# A nanobody against holo-[acyl-carrier-protein] synthase

The target was holo-[acyl-carrier-protein] synthase from a Gammaproteobacteria bacterium, an enzyme that attaches phosphopantetheine to acyl carrier protein. The binding site lay on helices that mixed basic and hydrophobic side chains.

Target sequence: MIAGMGVDLAEVSRFAILLSRFGYRAAEKILGVEERDQFSSASRQDVFIAKRWAVKEAFGKALGTGIAQGVTLPQIQVCYGSSGEPGLVFDGAAEQVLSARNIDRHYVSISDERLADGSTLVCAVVILERSS

Starting binder, a 118-residue nanobody: QVQLVESGGGLVQAGGSLRLSCAASRSLSGNYIMGWYRQAPGKQRELVADIDDDGSTKYADSVKGRFTIARDNAKNTAYLQMNSLKPEDTAVYYCNALSIDEAGRQLWGQGTQVTVSS

All structures and binding effects described here were computed rather than measured. Numbering runs sequentially along each chain, not by an antibody scheme, and residues belong to the binder unless marked as the target's.

In the starting model, Y37, D50 and N96 made polar contacts with target R21, while D52 and D53 paired with target R25. I33, L98 and I100 rested against target F22. Each round tested two mutations against the parent sequence, the best design up to that point.

## The surface around target R21, F22 and R25

When G30Y and I33E were introduced in round 1, predicted binding declined, and both were dropped. G30 had made no stable contact, whereas I33 had lain against target R21 and F22. A carboxylate may have been costly beside the aromatic ring, but the variant could not be placed reliably.

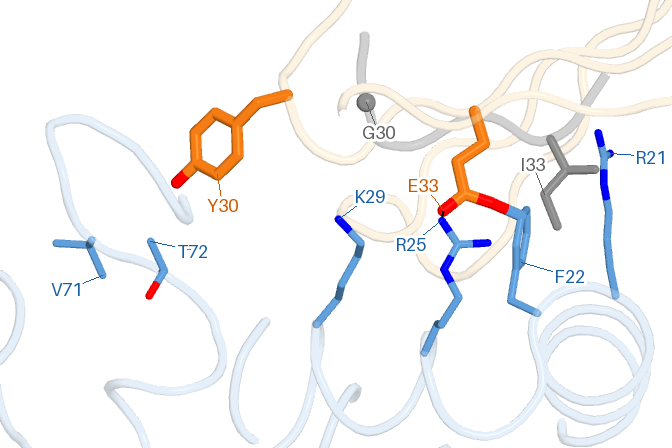
G30Y and I33E are shown near target R21 and F22, with old side chains gray, new ones orange and target residues blue. Throughout, dashed lines are the polar contacts of just the one model drawn; some don't hold up in repeat predictions, and the text doesn't count them.

In round 2, D53N with I100V weakened modelled binding and was discarded. D53 had formed salt bridges with target R25 and K29, and I100 had nestled among target L18, F22, K29 and I30. No dependable pose emerged, so the lost charge and the shorter side chain both remained possible causes.

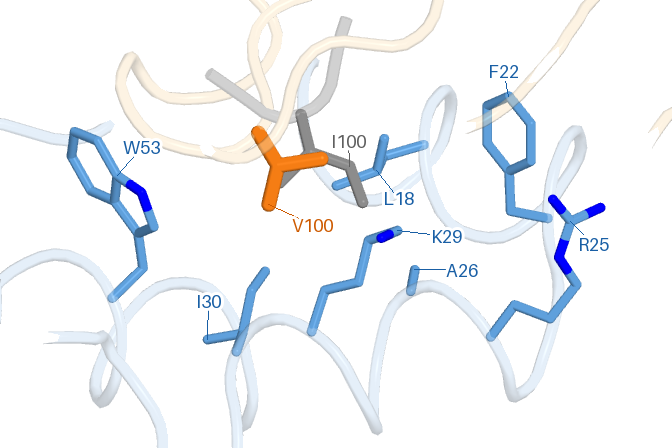
I100V is shown with target L18, F22, K29 and I30.

Carrying L98I and A103G in round 3, the binder was predicted to bind more strongly, and it became the parent sequence. I98 kept leucine's contacts with target R21 and F22, but not those with target I17 and L18. G103 exchanged alanine's packing against target F15 and W53 for a backbone hydrogen bond to target R14, against which R105 now also rested. Glycine's flexibility may have let CDR3 settle differently.

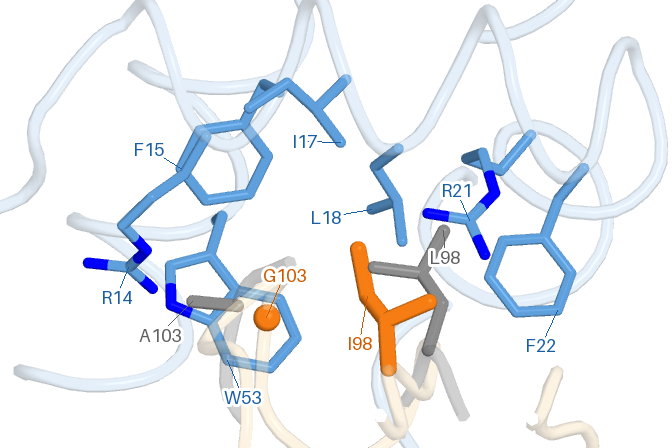
L98I and A103G are shown with target R14, F15, R21, F22 and W53.

Versus this parent sequence, the D53I and S56I variant of round 4 was expected to bind about equally well, and it was not adopted. Position 53 lost its salt bridge to target R25, and position 56 made no lasting contact before or after. That bridge seemed dispensable, perhaps because exposed ion pairs compete with water.

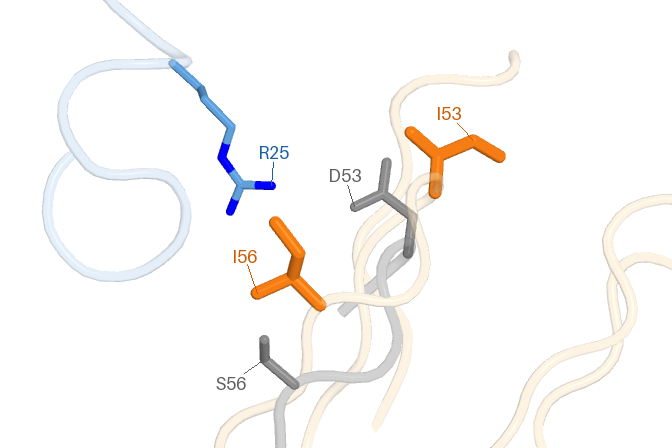
D53I and S56I are shown with target R25.

For S29F with I33G, in round 5, the prediction was, in a word, better, and both were kept. Neither residue at position 29 engaged the target steadily, and G33 only grazed target R21 and F22, where isoleucine had packed. However, D50 now lay against target R21 and D52 against target F22, while K58 hydrogen-bonded to the backbone of target S20. Removing bulk plausibly let CDR2 approach, although S29F may also have contributed.

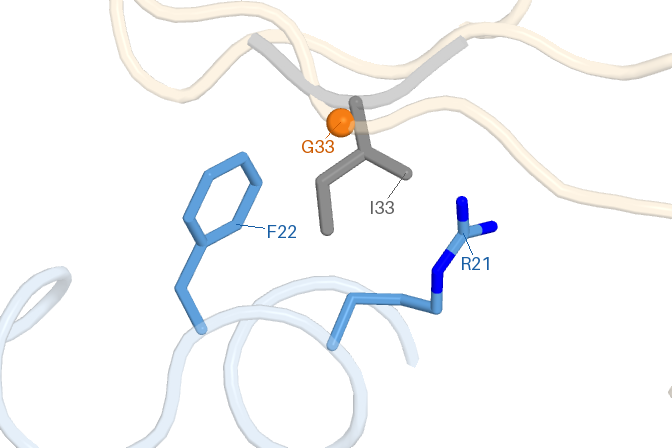
I33G is shown beside target R21 and F22.

## CDR3 and the flank around target R14 and L18

Round 6 combined D101E and G104S, and the computed verdict was destabilizing for binding, so neither was retained. E101 brushed target W53, as aspartate had, and also target E57. S104 leaned on target R14, where glycine had only skimmed target R14 and L18. These contacts did not explain the decline.

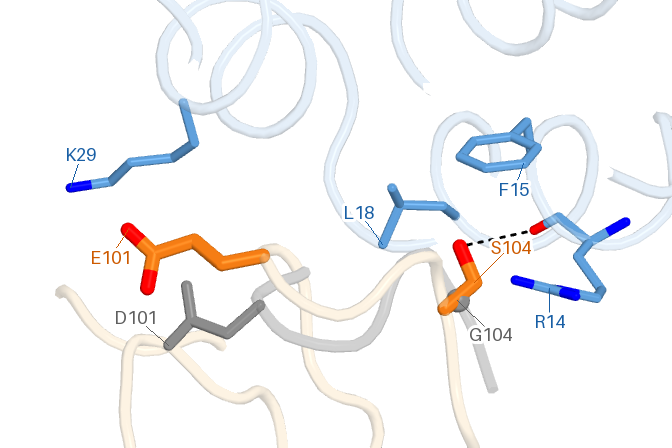
D101E and G104S are shown with target R14, F15, L18 and K29.

When G33V and G103I entered the parent sequence in round 7, predicted binding fell sharply, and both glycines were restored. G33 had sat lightly against target R21 and F22, and the G103 backbone had bonded to target R14. The variant had no trustworthy pose, but β-branched side chains could have crowded the interface or restricted either loop.

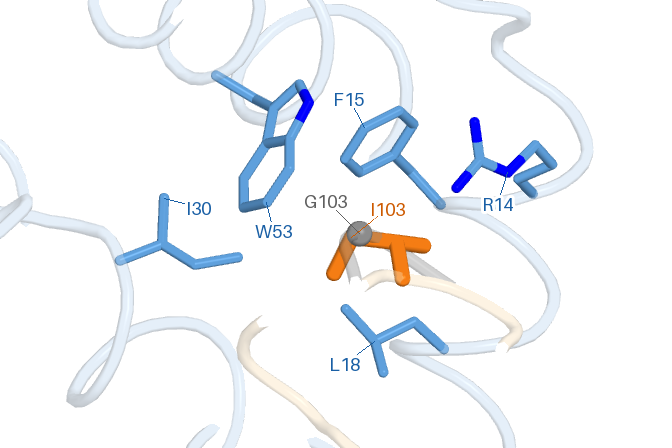
G103I is shown with target R14, F15 and W53.

In round 8, I98T with I100H greatly weakened modelled binding and was rejected. In the parent sequence, I98 by then contacted target I17, L18, R21 and F22. Threonine hydrogen-bonded to target R21 but packed only against target F22. H100 kept contact with target F22, A26 and K29 but lost target L18 and I30. New packing by Y37 and D50 apparently could not offset the lost hydrophobic burial.

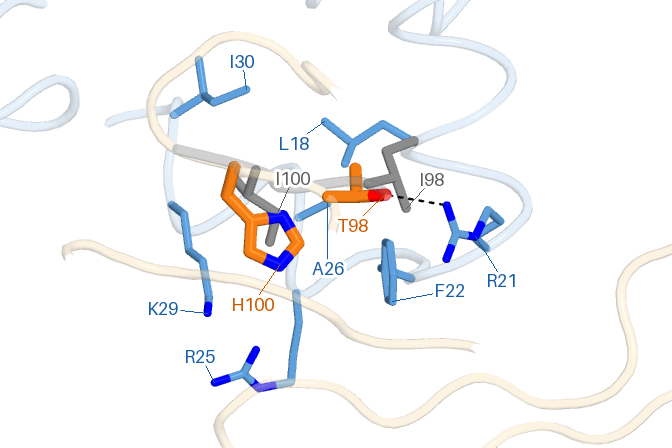
I98T and I100H are shown with target L18, R21, F22 and I30.

Carrying I98L and G104L in round 9, the binder formed a weaker predicted interaction, and the parent sequence stood. L104 reached target F15, L18 and W53, well beyond glycine's light touch, and Y32 gained contacts. Yet L98 retained only target R21, I100 left target L18 and F22, and D50 stopped packing against target R21. Gains on the flank seemed to come at the centre's expense.

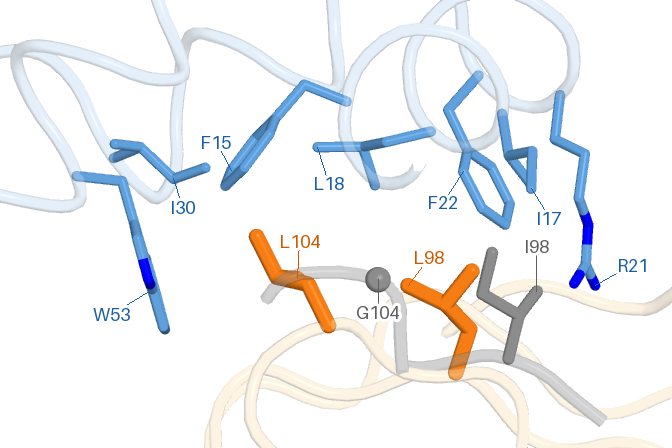
I98L and G104L are shown with target F15, L18, R21, F22 and W53.

## The loops surrounding target R21

N31T with G33S, in round 10, was best summed up as neutral for predicted binding, and neither was carried forward. Both positions went from glancing contact to packing against target F22, and S33 hydrogen-bonded to target R21. I98 meanwhile lost target F22, which may have cancelled these gains.

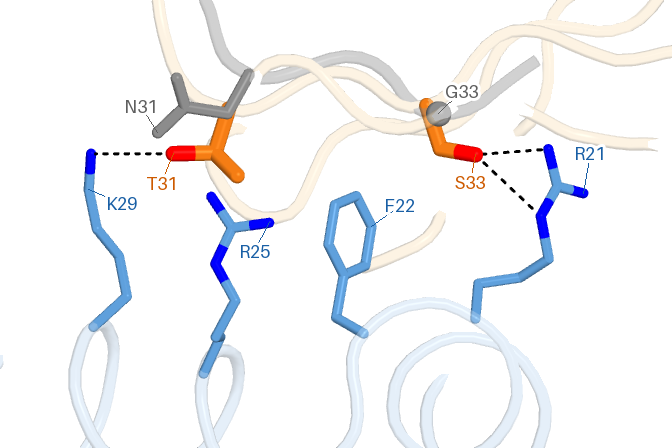
N31T and G33S are shown near target R21 and F22.

Round 11 paired N96S with R105Y, a change computed to be strongly destabilizing for binding and therefore dropped. N96 had hydrogen-bonded to target R21, and R105 had sat near the like charge of target R14. Serine may have been too short, or tyrosine poorly accommodated, but the pose was too uncertain to tell.

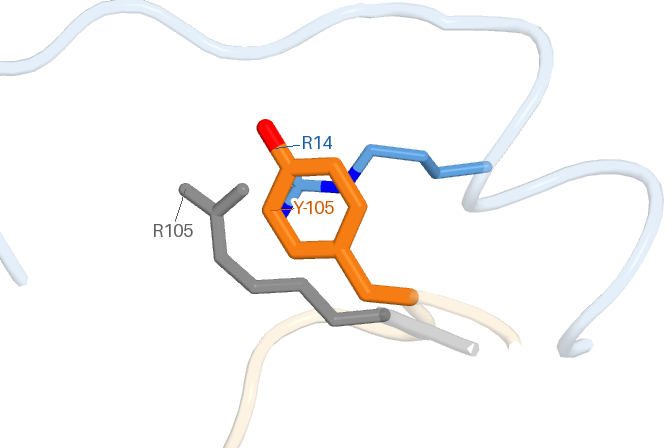
R105Y is shown with target R14.

When D52E and I98Y were introduced in round 12, expected binding declined steeply, and neither was kept. D52 had rested on target F22 while pairing with target R25, and I98 had covered the neighbouring hydrophobic patch. No reliable placement was found, possibly because the larger side chains overfilled a close fit.

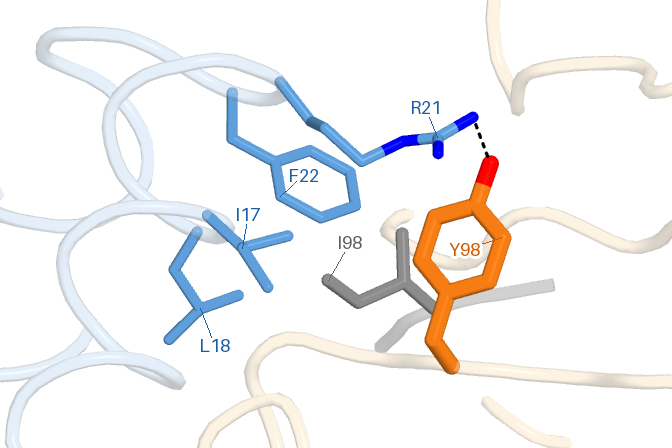
I98Y is shown with target I17, L18, R21 and F22.

## CDR1 and CDR2 along target R25 to K29

In round 13, N31V with D53I greatly strengthened predicted binding, giving a new parent sequence. V31 lost asparagine's faint contacts with target F22 and K29, and I53 gave up the salt bridge to target R25, merely brushing target K29. Elsewhere, Y32 settled against target F22 and A26 and hydrogen-bonded to the latter's backbone. I98 lost its packing with target R21, I100 left target F22, and G103 lost its bond to target R14.

The benefit thus seemed to come from a rearranged interface. D53I had also been part of the neutral pair in round 4, but with a different partner and parent sequence, so neither mutation could be credited alone.

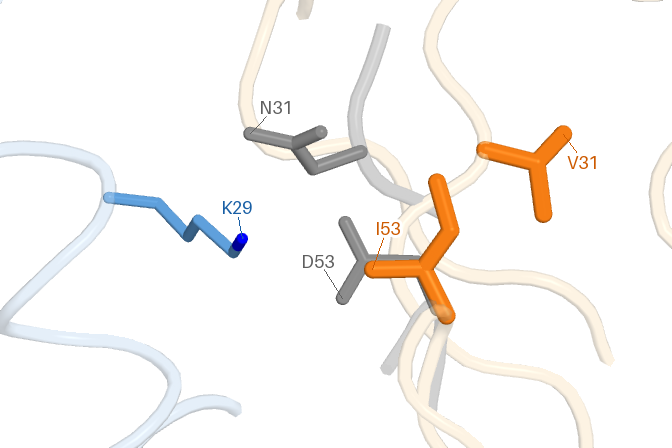
N31V and D53I are shown near target K29, with the old binder laid onto the new pose.

Versus that parent sequence, the D52N and R105N variant of round 14 was predicted to be much the weaker binder, and it was set aside. D52 had engaged target F22 and R25, and R105 had packed against target R14 despite their shared charge. The variant could not be positioned with confidence. Losing the D52 salt bridge was a plausible cause, as was losing the arginine's packing.

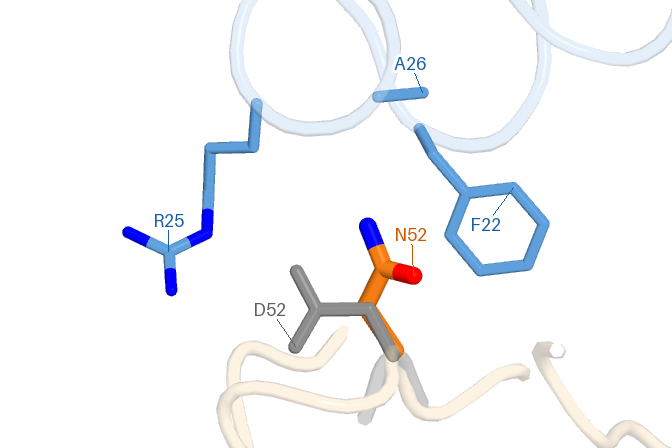
D52N is shown with target F22, R25 and A26, with the variant laid onto the earlier design's pose.

For Y32W with D54F, in round 15, the prediction was, in short, far worse, and both were discarded. Y32 had lain against target F22, A26 and K29, but W32 held no stable contact. F54 leaned on target R25 in place of salt bridges to target R25 and K29. D50 and S56 lost packing, while I98 and I100 gained some. Either the bulkier ring at position 32 or the missing charge could have been responsible.

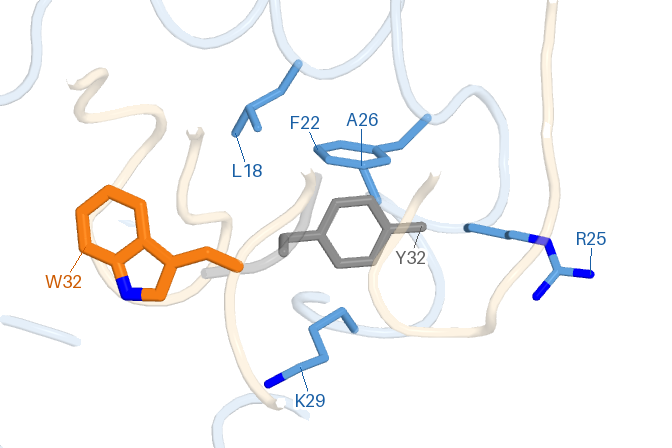
Y32W is shown with target F22, A26 and K29.

Round 16 brought Y32L and K58Q, and the computed verdict was heavily destabilizing for binding, leaving the parent sequence in place. Y32 had hydrogen-bonded to the backbone of target A26, and K58 to that of target S20 and R21. Leucine lacks tyrosine's ring and hydroxyl, and glutamine lacks lysine's charge and reach. Either loss may have mattered, though no firm pose was available to show it.

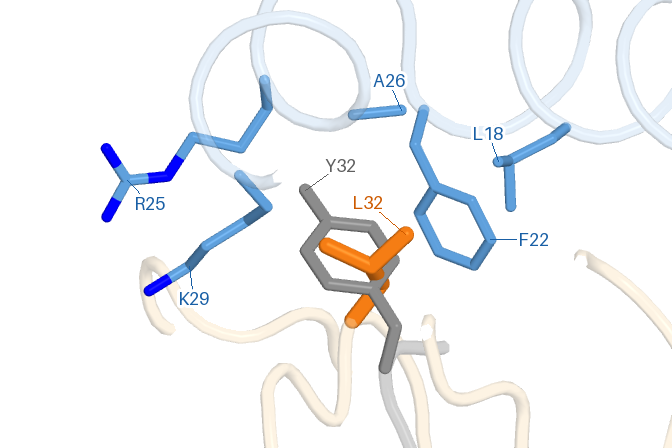
Y32L is shown near target F22, A26 and K29.

## The interface as a whole

The best design came from round 13 and was predicted to bind far better than the start. It carried S29F, N31V, I33G, D53I, L98I and A103G.

Final sequence: QVQLVESGGGLVQAGGSLRLSCAASRSLFGVYGMGWYRQAPGKQRELVADIDIDGSTKYADSVKGRFTIARDNAKNTAYLQMNSLKPEDTAVYYCNAISIDEGGRQLWGQGTQVTVSS

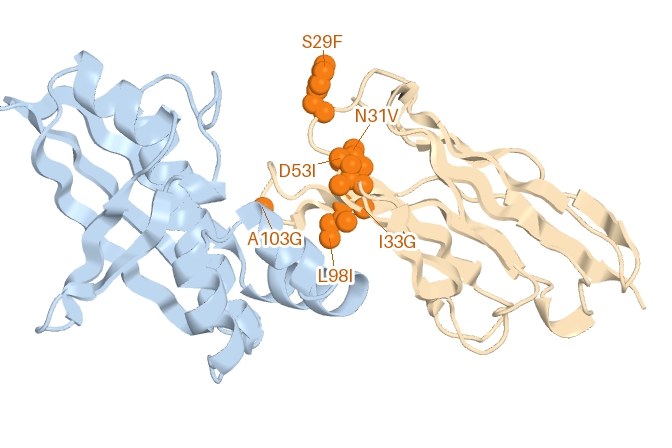
The final complex is shown with the target pale blue, the binder pale orange and side chains that differ from the start as orange spheres.

Because mutations came in pairs, preferences at single positions remained inferences. The predictions favored acids at D50, D52 and D54 facing target R21, R25 and K29, with Y37, N96 and Q106 hydrogen-bonding to target R21. They favored isoleucines at 98 and 100 over the hydrophobic patch around target L18, tyrosine at 32 and lysine at 58 to engage the target's backbone, and small residues at 33 and 103. Position 53 did not need a charge.

They disfavored pairs that put polar residues at 98 and 100, enlarged G104, added branched bulk at 33 and 103, or replaced Y32, D52 or R105. The favored binder combined complementary charge and aliphatic packing with loops that had room to settle against the helices.